# Fitting a minibinder to a Vibrio winged helix-turn-helix protein

How can a small protein grip a surface where charged and oily groups lie side by side? That was the problem posed by this winged helix-turn-helix domain-containing protein from Vibrio. Its site mixed arginines, which are costly to strip of water, with aromatic and aliphatic side chains that favor being covered.

The target sequence: MNLLEKAKSEQCNIAIADLTYNPMDKTLHSKQGEISLEPRNLALLEILLTNVGNPTSIEEFIESVWESQYISKNVVTNRISLLRNLFREHSEEADPSKIIITYPKRGYYIPESGVQLVAKTSDSNKAPQAVNKKVEKSKQRCAIFPGV

The starting binder, 91 residues long: SMKVEEKFVEFIKKLLKSKSKNEAFELVDEFQMEVPKSLTKELVEKFLKNLQYLKKKYPNNQIIVTALSNLIDFLKIFYKKKYGKLPDFLQ

Here is the predicted structure of the unmutated complex.
């Protein structure tokens, strides 16, 4: 079971540096709120999260995202650059190339050390569970605290 | 076809107004998905010539240059796969 499937199964978010991805509604968030993510950039991000620790080739990105034999490799590299810029703009990490790593001749990946499963931070999801008045720790979906 | 050429003109108008690479790349992707069924040899050659001209016209606009390069590459790959080589004017 890959990280993305595990997060959906456990109803957890995925922390990527200081940003949070919600795989259930396909939204990305910073401390300042939701970050707009175009559908093709979203598809690239989900492939990277599916293959954490393992490089995904440019050819695999083309097949999965564009489904076209006419898409050049530069389209993929330009989109990876856009994802890196998104992290640069919204994350306090100093080097977005450490978030999405180029593996020479193999493609791109997000390292295992760069992601964590985290509890959902939506107040609306927590507020309806007000019946958790006791120290009962059955909330429980993810062991790791929301990012700060 | 008159419809494909109209789509190309509308694409160029929107691209020249683009203010971010994200916006420009989405326009190129939408055009690339719409047109392959309607492309003829003459249309691809016409579009390649126009795109090369526009790329030279806006050499300092990174948004436009990169987006035009993506579409030029797409049309070159399409042409080469369909006709076995690139057009003579690109050699």
């Amino acid at each position: 079971m890959n990280l993305l499937e595990k997060a959906k199964s456990e109803q957890c978010n995925i922390a990527i540096a200081d940003l949070t991805y919600n795989p259930m509604d396909k939204t990305l968030h910073s401390k300042q709120g939701e970050i707009s993510l175009e559908p093709r950039n979203l598809a690239l991000l989900e492939i990277l999260l599916t293959n954490v620790g393992n490089p995904t080739s440019i050819e695999e990105f083309i097949e999965s995202v564009w489904e076209s034999q006419y898409i050049s490799k530069n389209v993929v590299t330009n989109r990876i650059s856009l994802l890196r810029n998104l992290f640069r703009e919204h994350s306090e990490e100093a080097d977005p190339s450490k978030i999405i790593i180029t593996y020479p001749k193999r493609g791109y990946y997000i390292p295992e050390s760069g992601v964590q499963l985290v509890a959902k931070t939506s107040d609306s999801n927590k507020a309806p569970q007000a019946v958790n008045k006791k120290v009962e720790k059955s909330k429980q979906r993810c062991a790791i605290f929301p990012g700060v | 076809s008159m419809k494909v050429e109209e789509k190309f003109v509308e694409f160029i108008k929107k691209l020249l107004k683009s203010k971010s690479k994200n916006e420009a790349f989405e326009l190129v992707d939408e055009f690339q998905m719409e047109v392959p069924k309607s492309l003829t040899k003459e249309l691809v050659e016409k579009f390649l010539k126009n795109l090369q001209y526009l790329k030279k016209k806006y050499p300092n606009n990174q948004i436009i240059v990169t987006a035009l390069s993506n579409l030029i590459d797409f049309l070159k790959i399409f042409y080469k796969k369909k006709y076995g080589k690139l057009p003579d004017f690109l050699q």

All structures and effects came from comparing computed models, and nothing was measured. Every edit was made in the binder, which faced the target with helices 2 and 4. Each variant was built on, and compared with, the best design so far, called the reference.

## Glutamine in place of Lys81

We began on helix 4, where Lys81 lay against the target's Gln69 and Tyr70 and hydrogen-bonded to Gln69. Predicted affinity fell sharply, and no reliable complex emerged. Glutamine may have lacked the reach or charge to engage that loop.

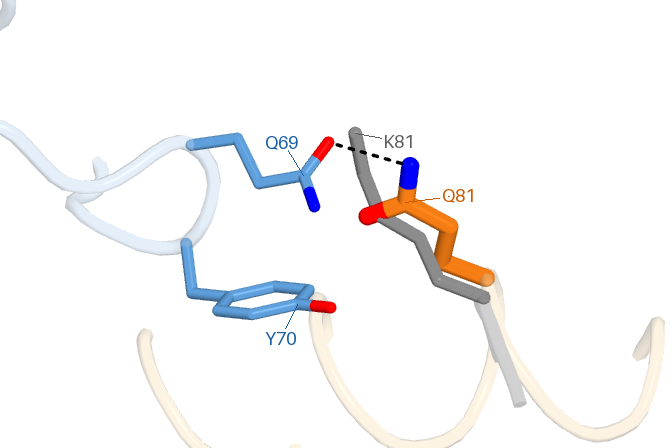
Glutamine in place of Lys81 near Gln69 and Tyr70, with the old side chain gray, the new one orange and target residues blue. Throughout, dashed lines are the polar contacts of just the one model drawn; some don't hold up in repeat predictions, and the text doesn't count them.

## Asparagine in place of Phe78

One turn away, Phe78 also rested on the target's Tyr70. This variant had much lower predicted affinity and could not be placed with confidence. A small polar amide was probably a poor cover for an aromatic ring.

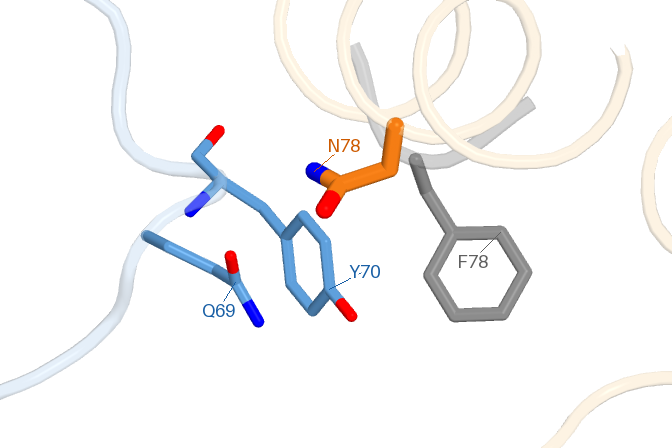
Asparagine in place of Phe78, overlaid on the reference pose, with the target's Gln69 and Tyr70.

## Aspartate in place of Glu30

On helix 2, Glu30 had no lasting contact with the target. Shortening it gave higher predicted affinity, and this variant became the reference. Asp30 formed a salt bridge with the target's Arg40, as the binder's Glu26 now did too. The shorter chain apparently held its charge in a more useful spot.

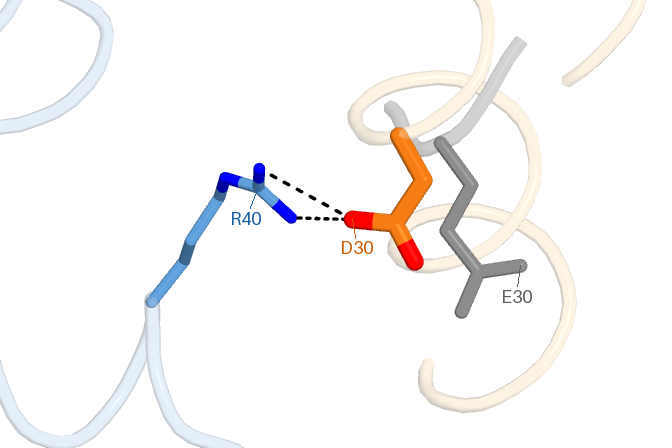
Aspartate in place of Glu30, beside the target's Arg40.

## Leucine in place of Phe74, tyrosine in place of Phe78, glutamate in place of Lys81

All three original residues touched the target's Tyr70, with Phe74 also reaching Ile71 and Lys81 reaching Gln69. Predicted affinity dropped steeply, leaving no dependable pose. Losing a ring, adding a hydroxyl or reversing a charge could each have disturbed this patch.

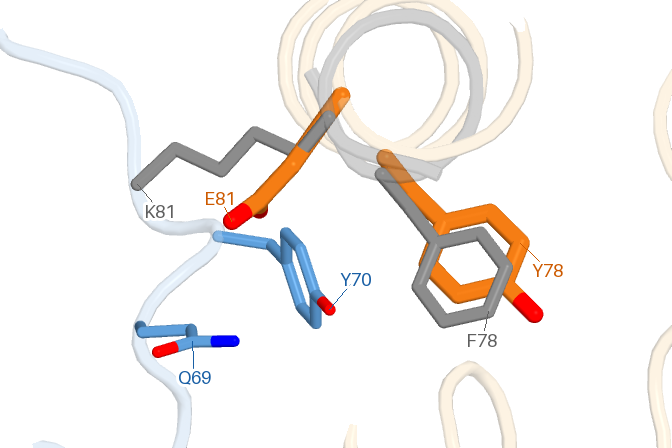
Glutamate in place of Lys81 and tyrosine in place of Phe78, with the target's Gln69 and Tyr70.

## Phenylalanine in place of Asp29, aspartate in place of Gln32

Asp29 formed salt bridges with the target's Arg40 and Arg79 and a hydrogen bond with Trp66, while Gln32 grazed Ile71. The pair gave far lower predicted affinity and no trustworthy binding mode. Removing an acid shared by two arginines was a likely cause, though the new charge near Ile71 may have contributed.

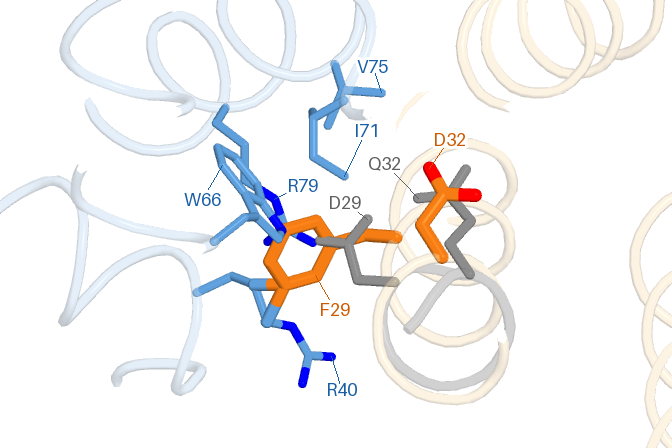
Phenylalanine in place of Asp29 and aspartate in place of Gln32, among the target's Arg40, Trp66, Ile71 and Arg79.

## Leucine in place of Asn70, tryptophan in place of Lys82

Back on helix 4, Asn70 touched the target's Val75 and hydrogen-bonded to Asn78, and Lys82 brushed Tyr70. Predicted affinity was lower. Leu70 settled against the target's Asn74 and Val75, and Trp82 hydrogen-bonded to Tyr70. These gains perhaps failed to repay the lost bond to Asn78.

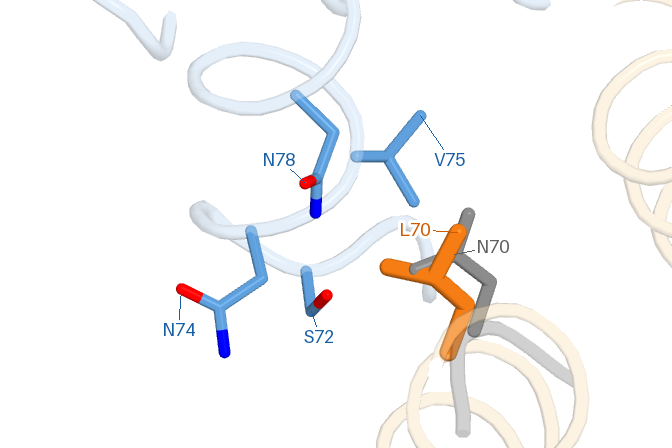
Leucine in place of Asn70, with the target's Asn74, Val75 and Asn78.

## Valine in place of Ile77

Ile77 sat against the target's Tyr70 and Ser72. Removing a single carbon lowered predicted affinity greatly. Valine still met Tyr70 but no longer Ser72, suggesting that hydrophobicity was not enough without the reach.

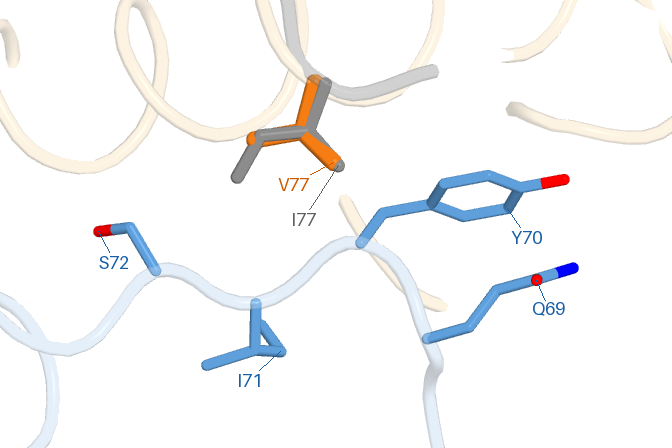
Valine in place of Ile77, along the target's loop from Gln69 to Ser72.

## Glutamate in place of Phe25

On helix 2, Phe25 covered the target's Asn78, Arg79 and Leu82, with a backbone hydrogen bond to Arg79. Predicted affinity plunged, and the binder's position became uncertain. Even with an arginine nearby, this spot seemed to need a broad nonpolar face more than a charge.

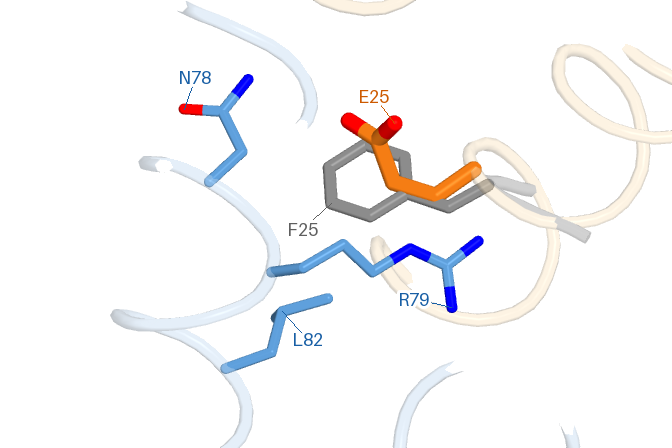
Glutamate in place of Phe25, facing the target's Asn78, Arg79 and Leu82.

## Glutamate in place of Asp29, methionine in place of Gln32

Here again, Asp29 linked the target's Arg40, Arg79 and Trp66, and Gln32 skimmed Ile71. Predicted affinity was much higher, and both edits entered the reference.

Glu29 kept both salt bridges and the hydrogen bond while adding contact with the target's Val75. Met32 lightly touched Ile71 and Val75. Elsewhere in the binder, Met33 gained contact with Trp66 and Phe25 lost its backbone bond. Extra nonpolar contact around an intact charge network plausibly helped, but neither edit was tested alone.

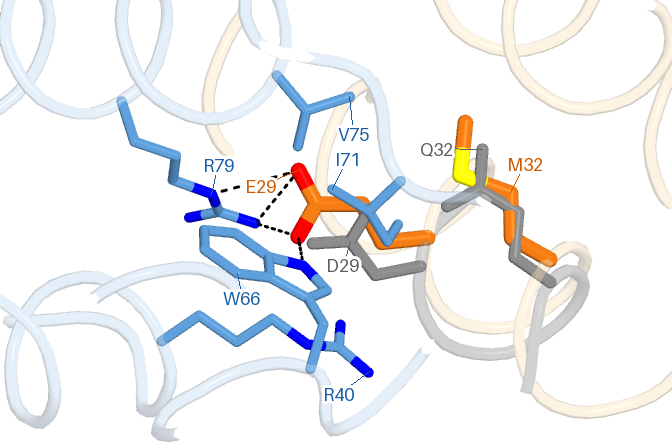
Glutamate in place of Asp29 and methionine in place of Gln32, with the target's Arg40, Trp66, Ile71, Val75 and Arg79.

## Glycine in place of Asn22, leucine in place of Met33, arginine in place of Lys55

Asn22 touched the target's Glu38 and hydrogen-bonded to Asn41, and Met33 contacted Trp66, Ser68 and Ile71. Lys55, on helix 3, had no steady partner. Predicted affinity rose, so all three edits were carried forward.

Gly22 made only glancing contacts, Leu33 retained just Trp66, and Arg55 stayed uninvolved. The binder's Glu26, however, now nestled against the target's Pro39 and Arg40, hydrogen-bonded to the Arg40 backbone and escaped a close like-charge encounter with Glu38. The benefit may have come through this unedited neighbor.

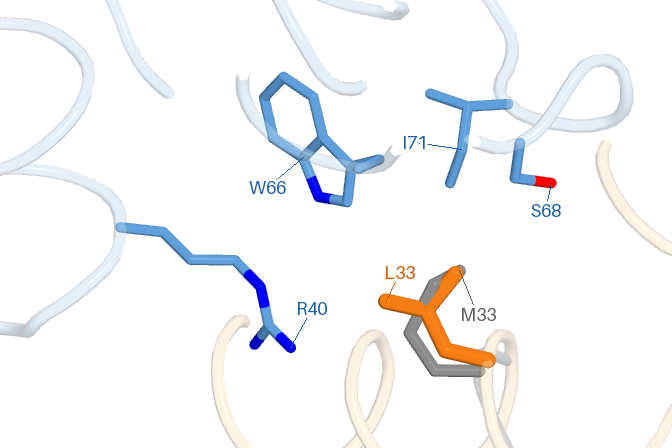
Leucine in place of Met33, with the target's Trp66, Ser68 and Ile71.

## Isoleucine in place of Lys82

Lys82 only skirted the target's Tyr70. Predicted affinity was essentially unchanged, and the reference stood. Isoleucine made equally faint contact, as expected at the rim of an interface.

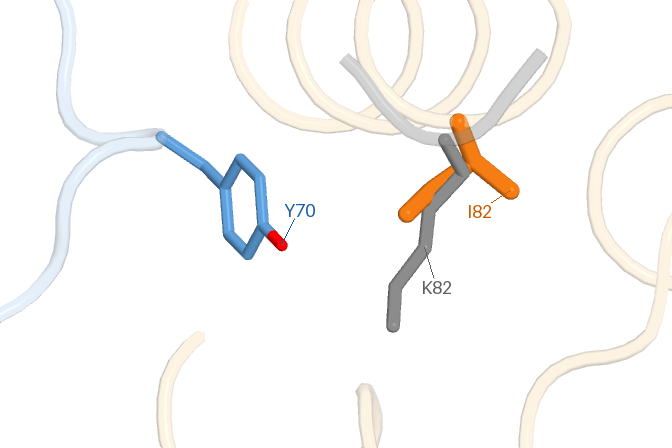
Isoleucine in place of Lys82, near the target's Tyr70.

## Glutamate in place of Asp30, tryptophan in place of Asn70

Asp30 paired with the target's Arg40, while Asn70 engaged Val75 and Asn78. Together the edits gave much lower predicted affinity. Trp70 kept both partners, including a hydrogen bond to Asn78, but Glu30 lost its salt bridge and the binder's Glu26 lost its bond to the Arg40 backbone. The longer acid, the bulky ring or both may have loosened the hold on Arg40.

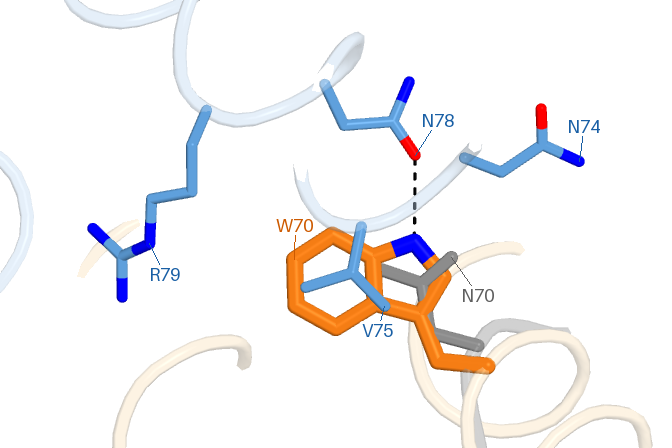
Tryptophan in place of Asn70, with the target's Asn74, Val75, Asn78 and Arg79.

## Tyrosine in place of Glu26

Glu26 lay along the target's Glu38, Pro39 and Arg40, bound the Arg40 backbone and formed salt bridges with Arg40 and Arg79. With tyrosine, predicted affinity was far lower. The ring made only marginal contacts, and the binder also lost Asp30's salt bridge and Lys81's hydrogen bond. The acid had probably anchored more than its immediate surroundings.

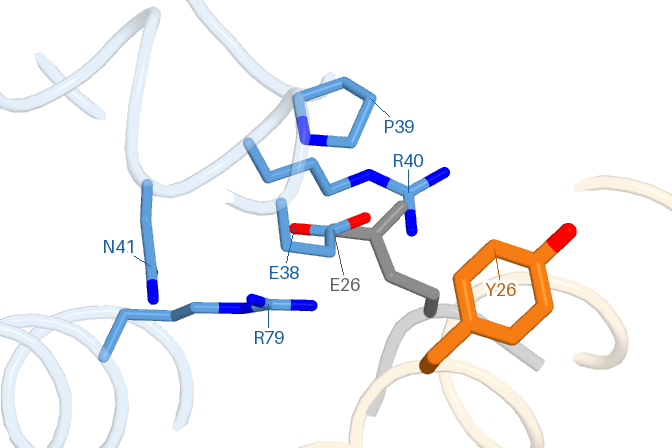
Tyrosine in place of Glu26, with the target's Glu38, Pro39, Arg40 and Arg79.

## Aspartate in place of Glu26, isoleucine in place of Thr66, aspartate in place of Phe78

Glu26 held both target arginines, Thr66 on helix 4 grazed the target's Asn78, and Phe78 leaned on Tyr70. A large fall in predicted affinity followed. Asp26 reached only Arg79, Asp78 scarcely met Tyr70, and Ile66 remained peripheral. The shortened acid and the missing ring were both plausible causes.

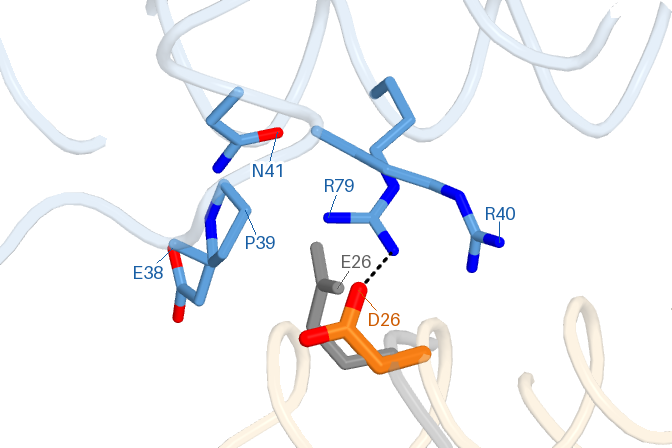
Aspartate in place of Glu26, with the target's Glu38, Pro39, Arg40 and Arg79.

## Threonine in place of Asp73

Asp73, on helix 4, lightly touched the target's Ser72 and Asn74. The edit left predicted affinity about level and was not retained. Threonine just brushed Ser72, so the charge here seemed dispensable.

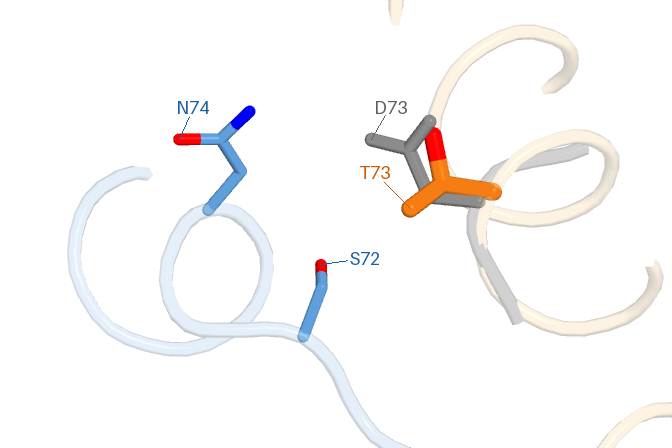
Threonine in place of Asp73, near the target's Ser72 and Asn74.

## Isoleucine in place of Glu29, isoleucine in place of Phe74

Glu29 joined the target's Arg40, Arg79, Trp66 and Val75, while Phe74 covered Tyr70 and Ile71. Predicted affinity came out far lower, with no convincing arrangement of the two chains. Isoleucine offered neither a charge nor a flat ring, and either loss might have been enough.

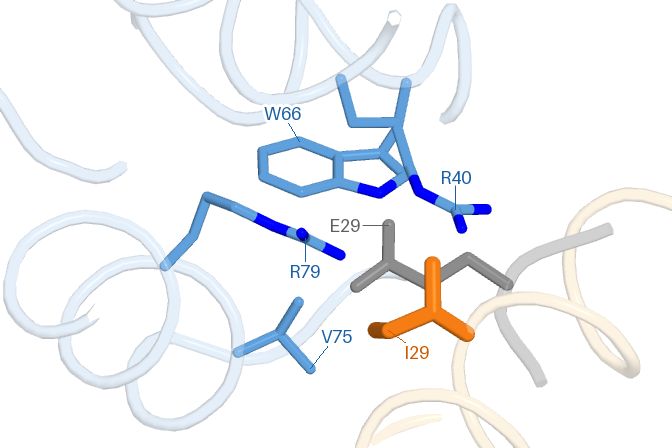
Isoleucine in place of Glu29, among the target's Arg40, Trp66, Val75 and Arg79.

## Alanine in place of Phe25, glutamate in place of Asp30

Phe25 rested on the target's Asn78 and Leu82, and Asp30 paired with Arg40. This variant was much lower in predicted affinity. Both replacements made only fleeting contacts, and the binder's Glu26 again lost its bond to the Arg40 backbone. Lost packing and a misplaced charge probably both counted.

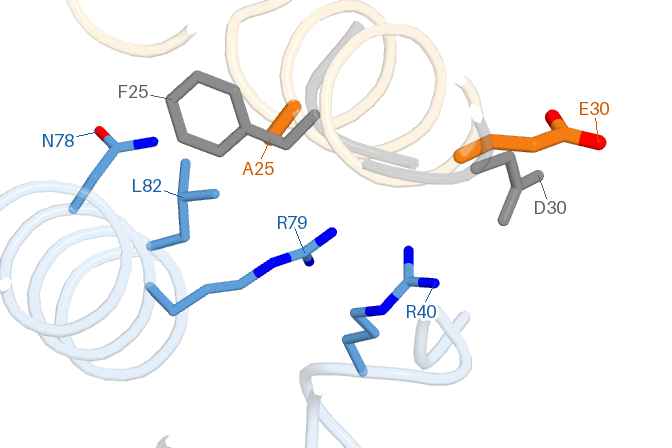
Alanine in place of Phe25 and glutamate in place of Asp30, with the target's Arg40, Asn78, Arg79 and Leu82.

## What this target wanted from a binder

The best design carried Gly22, Glu29, Asp30, Met32, Leu33 and Arg55. Its modelled interface was confident, and its predicted affinity was much higher than at the start.

Its sequence: SMKVEEKFVEFIKKLLKSKSKGEAFELVEDFMLEVPKSLTKELVEKFLKNLQYLRKKYPNNQIIVTALSNLIDFLKIFYKKKYGKLPDFLQ

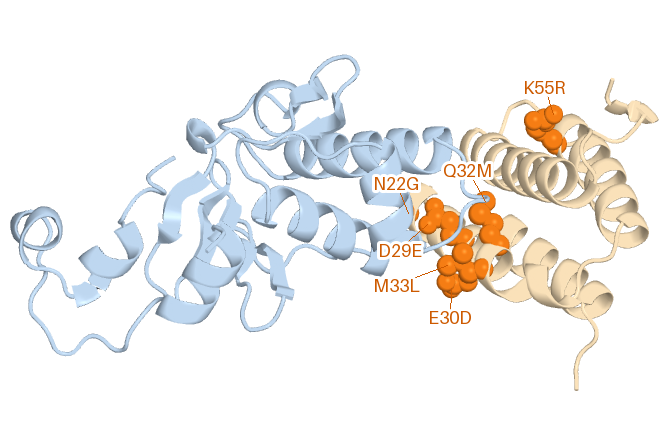
The final complex, with the target pale blue, the binder pale orange and side chains changed from the start as orange spheres.

On helix 2, the predictions favored acids of particular lengths: glutamates at 26 and 29 to share the target's Arg40 and Arg79, and aspartate at 30 for Arg40. Around them, they favored Phe25 over the target's Asn78 and Leu82, and Leu33 on Trp66, although that leucine was never tested alone.

On helix 4, they favored Phe74, Ile77, Phe78 and Lys81 gathered around the target's Tyr70, with the binder's Asn70 hydrogen-bonded to the target's Asn78. The evidence for binder positions 70 and 74 came only from combined edits, while 73 and 82 each tolerated a substitution.

The predictions argued against replacing the central acids with uncharged bulk, putting polar or small groups where the phenylalanines sat, and shortening Ile77 or Lys81. At this site, even one carbon could matter.